The target is a Roadblock/LAMTOR2 domain-containing protein from the archaeal order Nitrosopumilales, and the sequence here may be just one domain of it. Its binding site is mostly helical, with charged and aromatic side chains lying close together. The binder is an antibody Fv, made of heavy and light variable domains.

Target sequence: MSDSNYDKVKHLVEVEDDILAVFTVALGRENHMENLSIAKNAKITENFVDNIFAKLQGNFRNMKEELERDNILGRLKWTINETERIRTLIIYEKDRAVFVLIKSTTSLSDTVDNILGYYYESEDPPKDLFRI

Starting binder: VH: EVQLLESGGGLVQPGGSLRLSCAASGFTFKRRMAMWVRQAPGKGLEWVSGIDLIDGKTVYADSVKGRFTISRDNSKNTLYLQMNSLRAEDTAVYYCAYYYYSYHLRTREMIWGQGTMVTVSS VL: DIQMTQSPSTLSASVGDRVTITCRASQSIGSYFAWYQQKPGKAPKLLIYKASTLQSGVPSRFSGSGSGTEFTLTISSLQPDDFATYYCQQQYFPPTFGQGTKVEIK

Folding the sequences together gives this model.
Amino acid sequence: MSDSNYDKVKHLVEVEDDILAVFTVALGRENHMENLSIAKNAKITENFVDNIFAKLQGNFRNMKEELERDNILGRLKWTINETERIRTLIIYEKDRAVFVLIKSTTSLSDTVDNILGYYYESEDPPKDLFRI
Amino acid sequence: EVQLLESGGGLVQPGGSLRLSCAASGFTFKRRMAMWVRQAPGKGLEWVSGIDLIDGKTVYADSVKGRFTISRDNSKNTLYLQMNSLRAEDTAVYYCAYYYYSYHLRTREMIWGQGTMVTVSS
Amino acid sequence: DIQMTQSPSTLSASVGDRVTITCRASQSIGSYFAWYQQKPGKAPKLLIYKASTLQSGVPSRFSGSGSGTEFTLTISSLQPDDFATYYCQQQYFPPTFGQGTKVEIK
């Protein structure tokens, strides 16, 4: 349907009802939330999202650096953290990370599969990832 | 159980109009693509129109551009096809279909309705 | 649009025959390809997805192969229930279909 030039990130908040917020963070030196979208029915504030990001911001860049070191595992694609109330899905792009905050009250596999399916639909899977 | 049920087919004269509906059950028309596919009697399958349920963008086969309008009503979990200026060559069974990409299976899947017959004749 | 060219258009066969249907895409589609079976008055039924994976409940006499631009559906030993029309489909959006292969009893 859509052309490959559309920024799917601005529509991610609409993919699942249990998504609370979506924002991006540049992978440069400074930690700033950009492109924040809060779900219409989430009943949360930007300050609430700031507090969640403050808890996460210390480690996600280091994880990307370590896992990608020496190109043994290839590019880090995504991670997820599950706490009793909040799931945080982080999708790593070349120059930014996409944060998706999700309520922990529904099926993990269905919710995450729908978000990742929407986001990755336009990519062809690499054929030769596991080579001798 | 995921099901699609079309309705609104029937007999109509050339130049007339008809609106098809497709009700979804077992899932919500929200995060995936929806479409209409038709099959004229004794002929093959032809994609007609689609809508991206997230961003609302629509696309049409050349044979129906300007005459058909695809739309949705998320509150009723229903897809529509408004067909205007109908021609004899629009006679077909019209299928509603729902397309999605399963990330964990790495598959592109389609769910089909049962079809509704549209006949355009004088 | 990606054009799908299916052959043959019609195929006459007897119960027990090995049947082969081919489909060619106008550009590479990897494995995003499916085979459908359709009987008169019914919606198409998915047989094979991702070029070679059998849908649940489909008999093992059906098999699919190919990737890129060339794809094949094989029925190893044709059964009475297999007399139908078969369609290939590419699974990018918008999906497009082959013209169909009618498998008839002879």

Numbering runs sequentially along each chain, with no antibody scheme applied. Binder residues are marked heavy or light, and the rest belong to the target. All structures and outcomes here are computed, and none is measured.

At the start, heavy CDR-H3 lies along the target from D113 to E121 and reaches W78 on a strand. CDR-H2 meets the helix around H11, while light Y92 hydrogen bonds to D124 in a loop. Each step makes one or more swaps in the parent, the best design so far.

## Step 1: heavy 102

Does the binder bind the target better with heavy S102→R?

Prediction: yes, better. In CDR-H3, heavy S102 only grazes D113, whereas the longer, positively charged arginine forms a salt bridge with it. That pairing plausibly explains the gain, though other contacts move too. Heavy R106 picks up P126, heavy I54 lets go of E14, and heavy R108 loses its salt bridge to E121. The swap joins the parent.

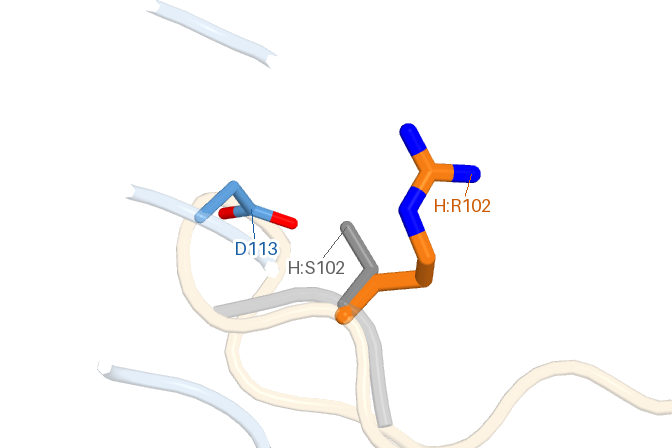
Heavy S102→R beside target D113, with the old side chain in gray, the new one in orange and the target in blue. Throughout, dashed lines are the polar contacts of just the one model drawn; the text follows the consensus of the predictions, so the two can differ.

## Step 2: light 29 and 32

Would light I29→Q/Y32→L tighten or loosen the grip on the target?

Prediction: loosen it. Both positions are in CDR-L1. Light 29 has no lasting target contact as either residue, and light 32 rests against P125 as either. The pose shifts, however. Leucine may be a poorer partner for proline than an aromatic ring is, or glutamine may unsettle the loop, but the paired swaps cannot be separated. The parent stays.

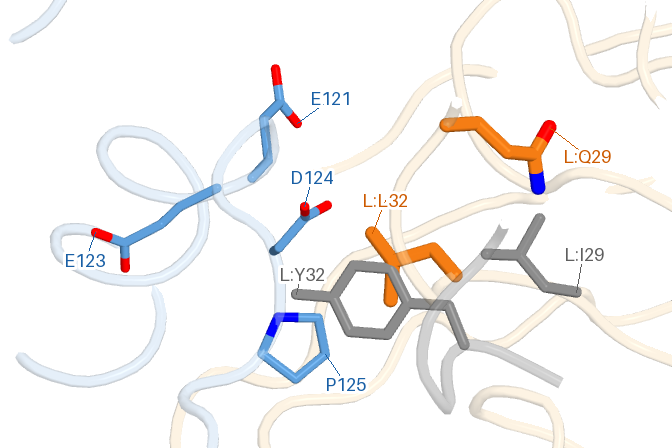
Light I29→Q/Y32→L with target E121, E123, D124 and P125.

## Step 3: light 29

Say we engineered light I29→L into the binder. Gain, loss, or no real change in binding?

Prediction: no real change. Neither residue holds a contact with the target, and leucine preserves the size and greasiness of isoleucine, which is probably all this spot needs. Heavy Y103 adds some packing against D113 without an evident benefit. The swap is not kept.

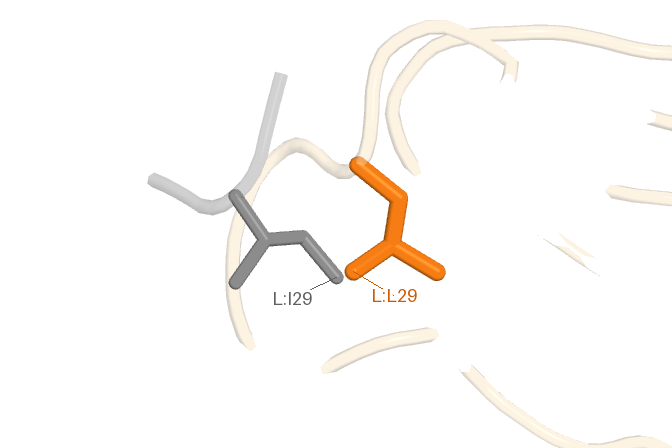
Light I29→L, with no target residue near enough to draw.

## Step 4: light 93

Does light F93→S sacrifice binding strength?

Prediction: yes, a great deal. Light F93, in CDR-L3, lies against M1 at the very start of the target. With serine, the complex has no reliable modelled arrangement. Losing a contact with a chain end seems a thin explanation for so large a drop, so the ring may also support the binder's own loops. The phenylalanine stays.

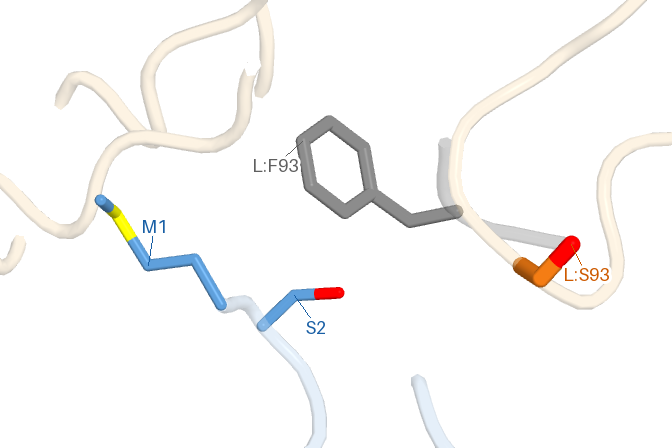
Light F93→S laid onto the parent's pose, near target M1 and S2.

## Step 5: heavy 51

Does the binder bind the target better with heavy I51→F?

Prediction: no, far worse. This CDR-H2 position makes no stable target contact before or after, yet the pose shifts and heavy R106 comes off P126. The contacts say little about why. A bulky ring might crowd the binder's interior and displace the loops that do the binding. The parent is unchanged.

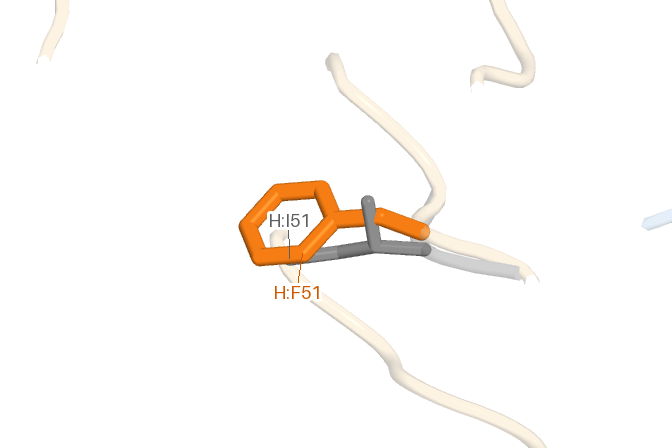
Heavy I51→F with the old binder laid onto the new pose and no target residue close enough to show.

## Step 6: heavy 103

Would heavy Y103→R tighten or loosen the grip?

Prediction: loosen it greatly. Heavy Y103 sits in CDR-H3, where it nestles against W78, L116 and Y120, hydrogen bonds to W78, and bonds to D113 through its backbone. The arginine variant yields no trustworthy pose. Although the target has many acidic residues, this patch is aromatic and greasy, and a flexible charged chain likely cannot fill it as a ring does. The tyrosine stays.

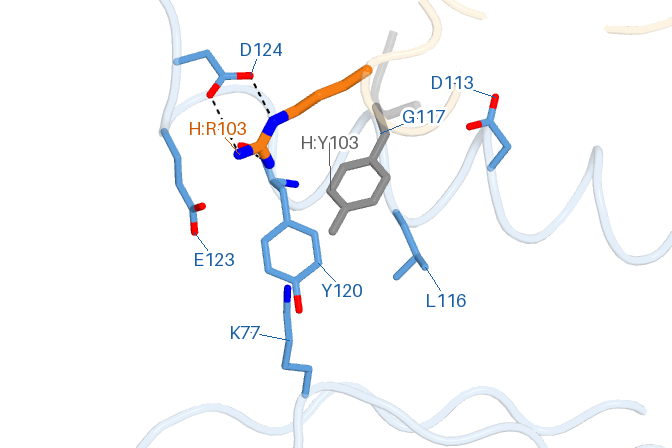
Heavy Y103→R among target residues including K77, D113, L116 and Y120.

## Step 7: heavy 31 and 57

Say we put heavy R31→V/K57→S into the binder. Gain, loss, or no real change?

Prediction: a large loss. Heavy R31, in CDR-H1, packs against N114 and hydrogen bonds to it, while heavy K57, in CDR-H2, just brushes Y6. The variant has no dependable pose. Both swaps shorten a side chain and remove a positive charge, which could matter against an acidic surface, but neither can be blamed alone. Both are dropped.

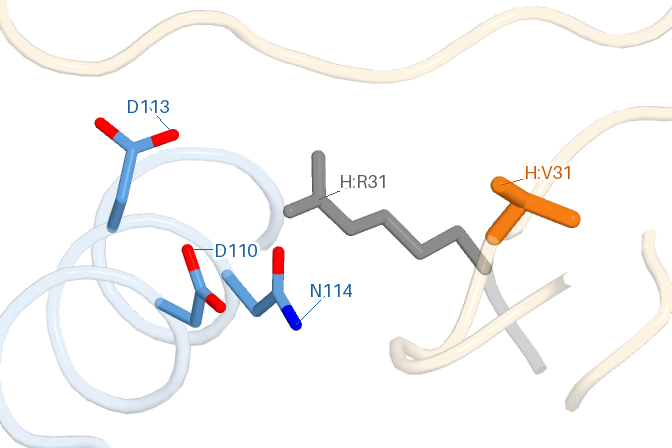
Heavy R31→V laid onto the parent's pose, with target D110, D113 and N114.

## Step 8: heavy 101 and 102

Does heavy Y101→I/R102→E sacrifice binding strength?

Prediction: yes, severely. In the parent's CDR-H3, heavy Y101 covers G117, Y120 and E121, and heavy R102 pairs with D113. No convincing pose emerges once both are replaced. Isoleucine lacks the flat ring, and glutamate would bring a negative charge up to a negative partner. Either could be responsible, and neither is kept.

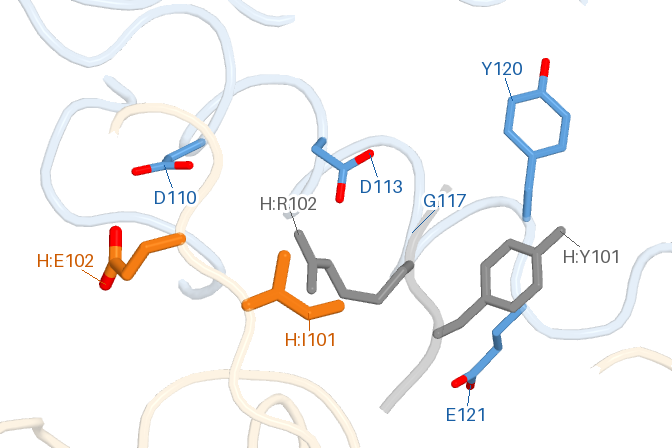
Heavy Y101→I/R102→E laid onto the parent's pose, with target D110, D113, G117, Y120 and E121.

## Step 9: heavy 108

Does the binder bind better with heavy R108→Y?

Prediction: no, about the same. The CDR-H3 arginine hydrogen bonds to the backbone of E121, while tyrosine instead leans on L129 and F130 in the target's tail. As the pose shifts, heavy M33 meets I132, light Y92 meets L129, and heavy R106 trades P126 for a salt bridge with D124. The new contacts appear only to offset the old ones, so the parent stays.

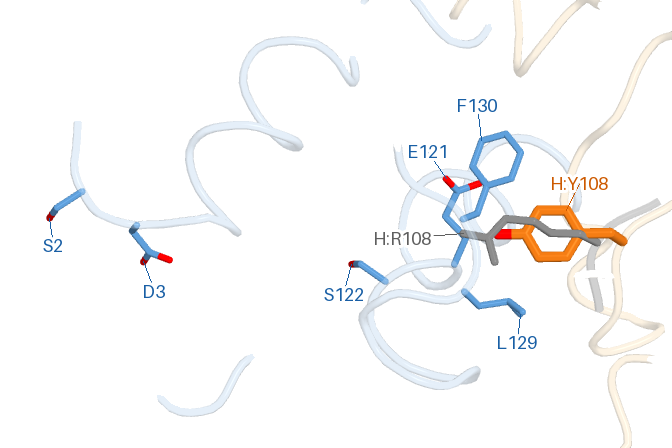
Heavy R108→Y with target residues including E121, S122, L129 and F130.

## Step 10: heavy 101

Would heavy Y101→K tighten or loosen the grip?

Prediction: loosen it sharply. Lysine might seem a good partner for E121, but the variant has no credible pose. Glycine has no side chain, so G117 leaves a flat stretch of helix that the tyrosine ring can lie on while touching Y120 and E121. Losing that fit would explain this result and may contribute to step 8. Heavy Y101 stays.

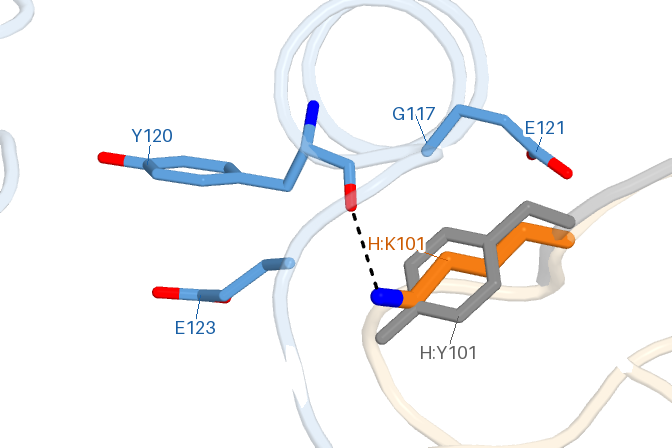
Heavy Y101→K near target G117, Y120, E121 and E123.

## Step 11: heavy 33 and 106

Say we engineered in heavy M33→R/R106→D. Gain, loss, or no real change?

Prediction: gain. In CDR-H1, heavy M33 touches M1, whereas arginine forms salt bridges with E121 and E123. In CDR-H3, heavy R106 rests on P126 but sits close to the similarly charged K77, and aspartate makes no lasting contact. Added attraction and relieved repulsion are both plausible causes, and this step cannot divide the credit.

The pose also shifts. Heavy R108 exchanges its bond to the E121 backbone for one to the S122 backbone, and gains packing and a salt bridge with E121. Heavy Y101 loses Y120, and light Y32 loses P125. Both swaps carry forward.

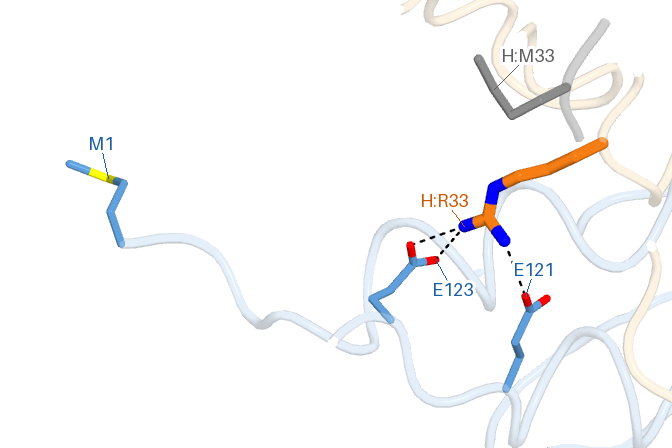
Heavy M33→R with target M1, E121 and E123.

## Step 12: heavy 104

Does heavy H104→F sacrifice binding strength?

Prediction: no, strength improves. In CDR-H3, heavy H104 contacts only D113, through packing and through side-chain and backbone hydrogen bonds. Phenylalanine keeps the backbone bond and spreads across W78, S109, V112, D113 and L116. Covering this largely nonpolar patch seems worth more than the histidine's polar bond, even though heavy R108 loses its packing and salt bridge with E121. This becomes the parent.

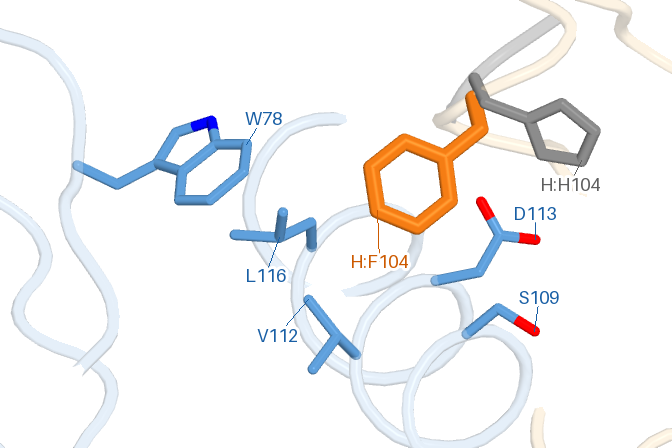
Heavy H104→F against target W78, S109, V112, D113 and L116.

## Step 13: light 28

Does the binder bind better with light S28→T?

Prediction: no, about the same. Serine and threonine both only skim P125 from this CDR-L1 position. The extra methyl group apparently finds little to do at the rim of the interface, and the swap is left out.

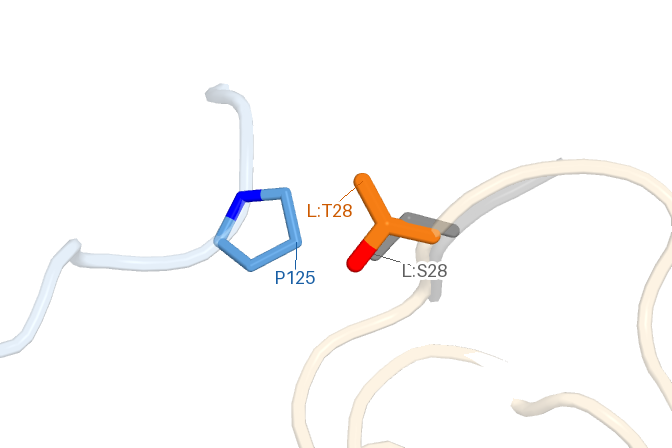
Light S28→T near target P125.

## Step 14: light 93

Would light F93→P tighten or loosen the grip?

Prediction: loosen it. In this parent, light F93 makes only glancing contact with E121. Proline rests against D128 in a shifted pose, where heavy Y99, heavy M110 and light L46 gather around I132, and light Y92 leaves P125. Here, as in step 9, extra contact with the tail brings no predicted gain. Together with step 4, this suggests the ring helps hold CDR-L3 in shape. The parent stays.

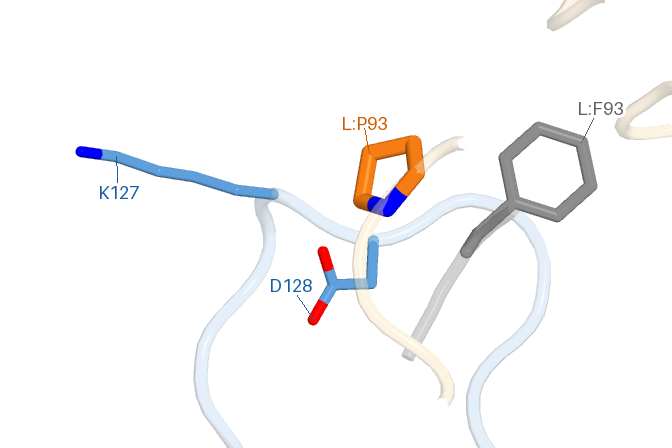
Light F93→P with the old binder laid onto the new pose, near target K127 and D128.

## Step 15: heavy 33 and 104

Say we engineered in heavy R33→W/F104→D. Gain, loss, or no real change?

Prediction: loss. Heavy R33 packs and forms a salt bridge with E121, albeit near the positive K8, while tryptophan hardly reaches E121. Aspartate at heavy 104 keeps the backbone bond to D113, but abandons the nonpolar patch and puts one acid beside another. In the shifted pose, heavy R102 and R108 regain salt bridges with D113 and E121, respectively, apparently without making up the difference. Either swap could account for the drop, and neither is kept.

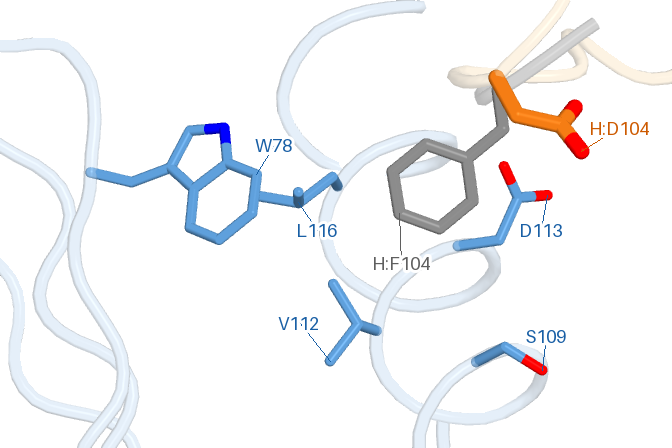
Heavy F104→D with target W78, S109, V112, D113 and L116.

## What the target wants

The best design is the one from step 12, carrying heavy M33→R/S102→R/H104→F/R106→D. It is predicted to bind far better than the start, and its modelled interface is confident.

Final binder: VH: EVQLLESGGGLVQPGGSLRLSCAASGFTFKRRRAMWVRQAPGKGLEWVSGIDLIDGKTVYADSVKGRFTISRDNSKNTLYLQMNSLRAEDTAVYYCAYYYYRYFLDTREMIWGQGTMVTVSS VL: DIQMTQSPSTLSASVGDRVTITCRASQSIGSYFAWYQQKPGKAPKLLIYKASTLQSGVPSRFSGSGSGTEFTLTISSLQPDDFATYYCQQQYFPPTFGQGTKVEIK

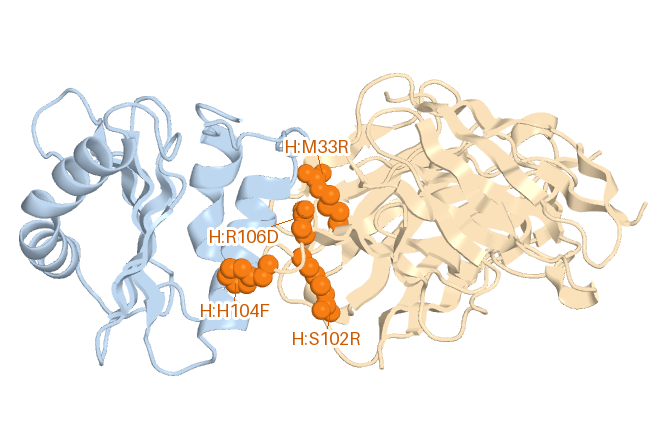
The final complex, with the target in pale blue, the binder in pale orange and the side chains that differ from the start as orange spheres.

The predictions favor an aromatic core in CDR-H3. Heavy Y101 lies over G117, heavy Y103 meets W78, L116 and Y120, and heavy F104 covers the patch around V112. The backbones of heavy 103 and 104 hold D113.

Around that core, they favor positive side chains facing the target's acids, such as heavy R33 at E121 and heavy K57 at D7, though neither is tested alone. Arginine is also favored over serine at heavy 102, even though its salt bridge does not persist in the final model. Heavy I54 and D55 rest on H11, and light Y32 and Y92 meet P126 and P125.

The predictions argue against charged replacements for the core rings, acids beside D113, and possibly a positive charge near K77. They also favor leaving heavy I51 and light F93 alone, since both seem to matter despite having little or no contact with the target.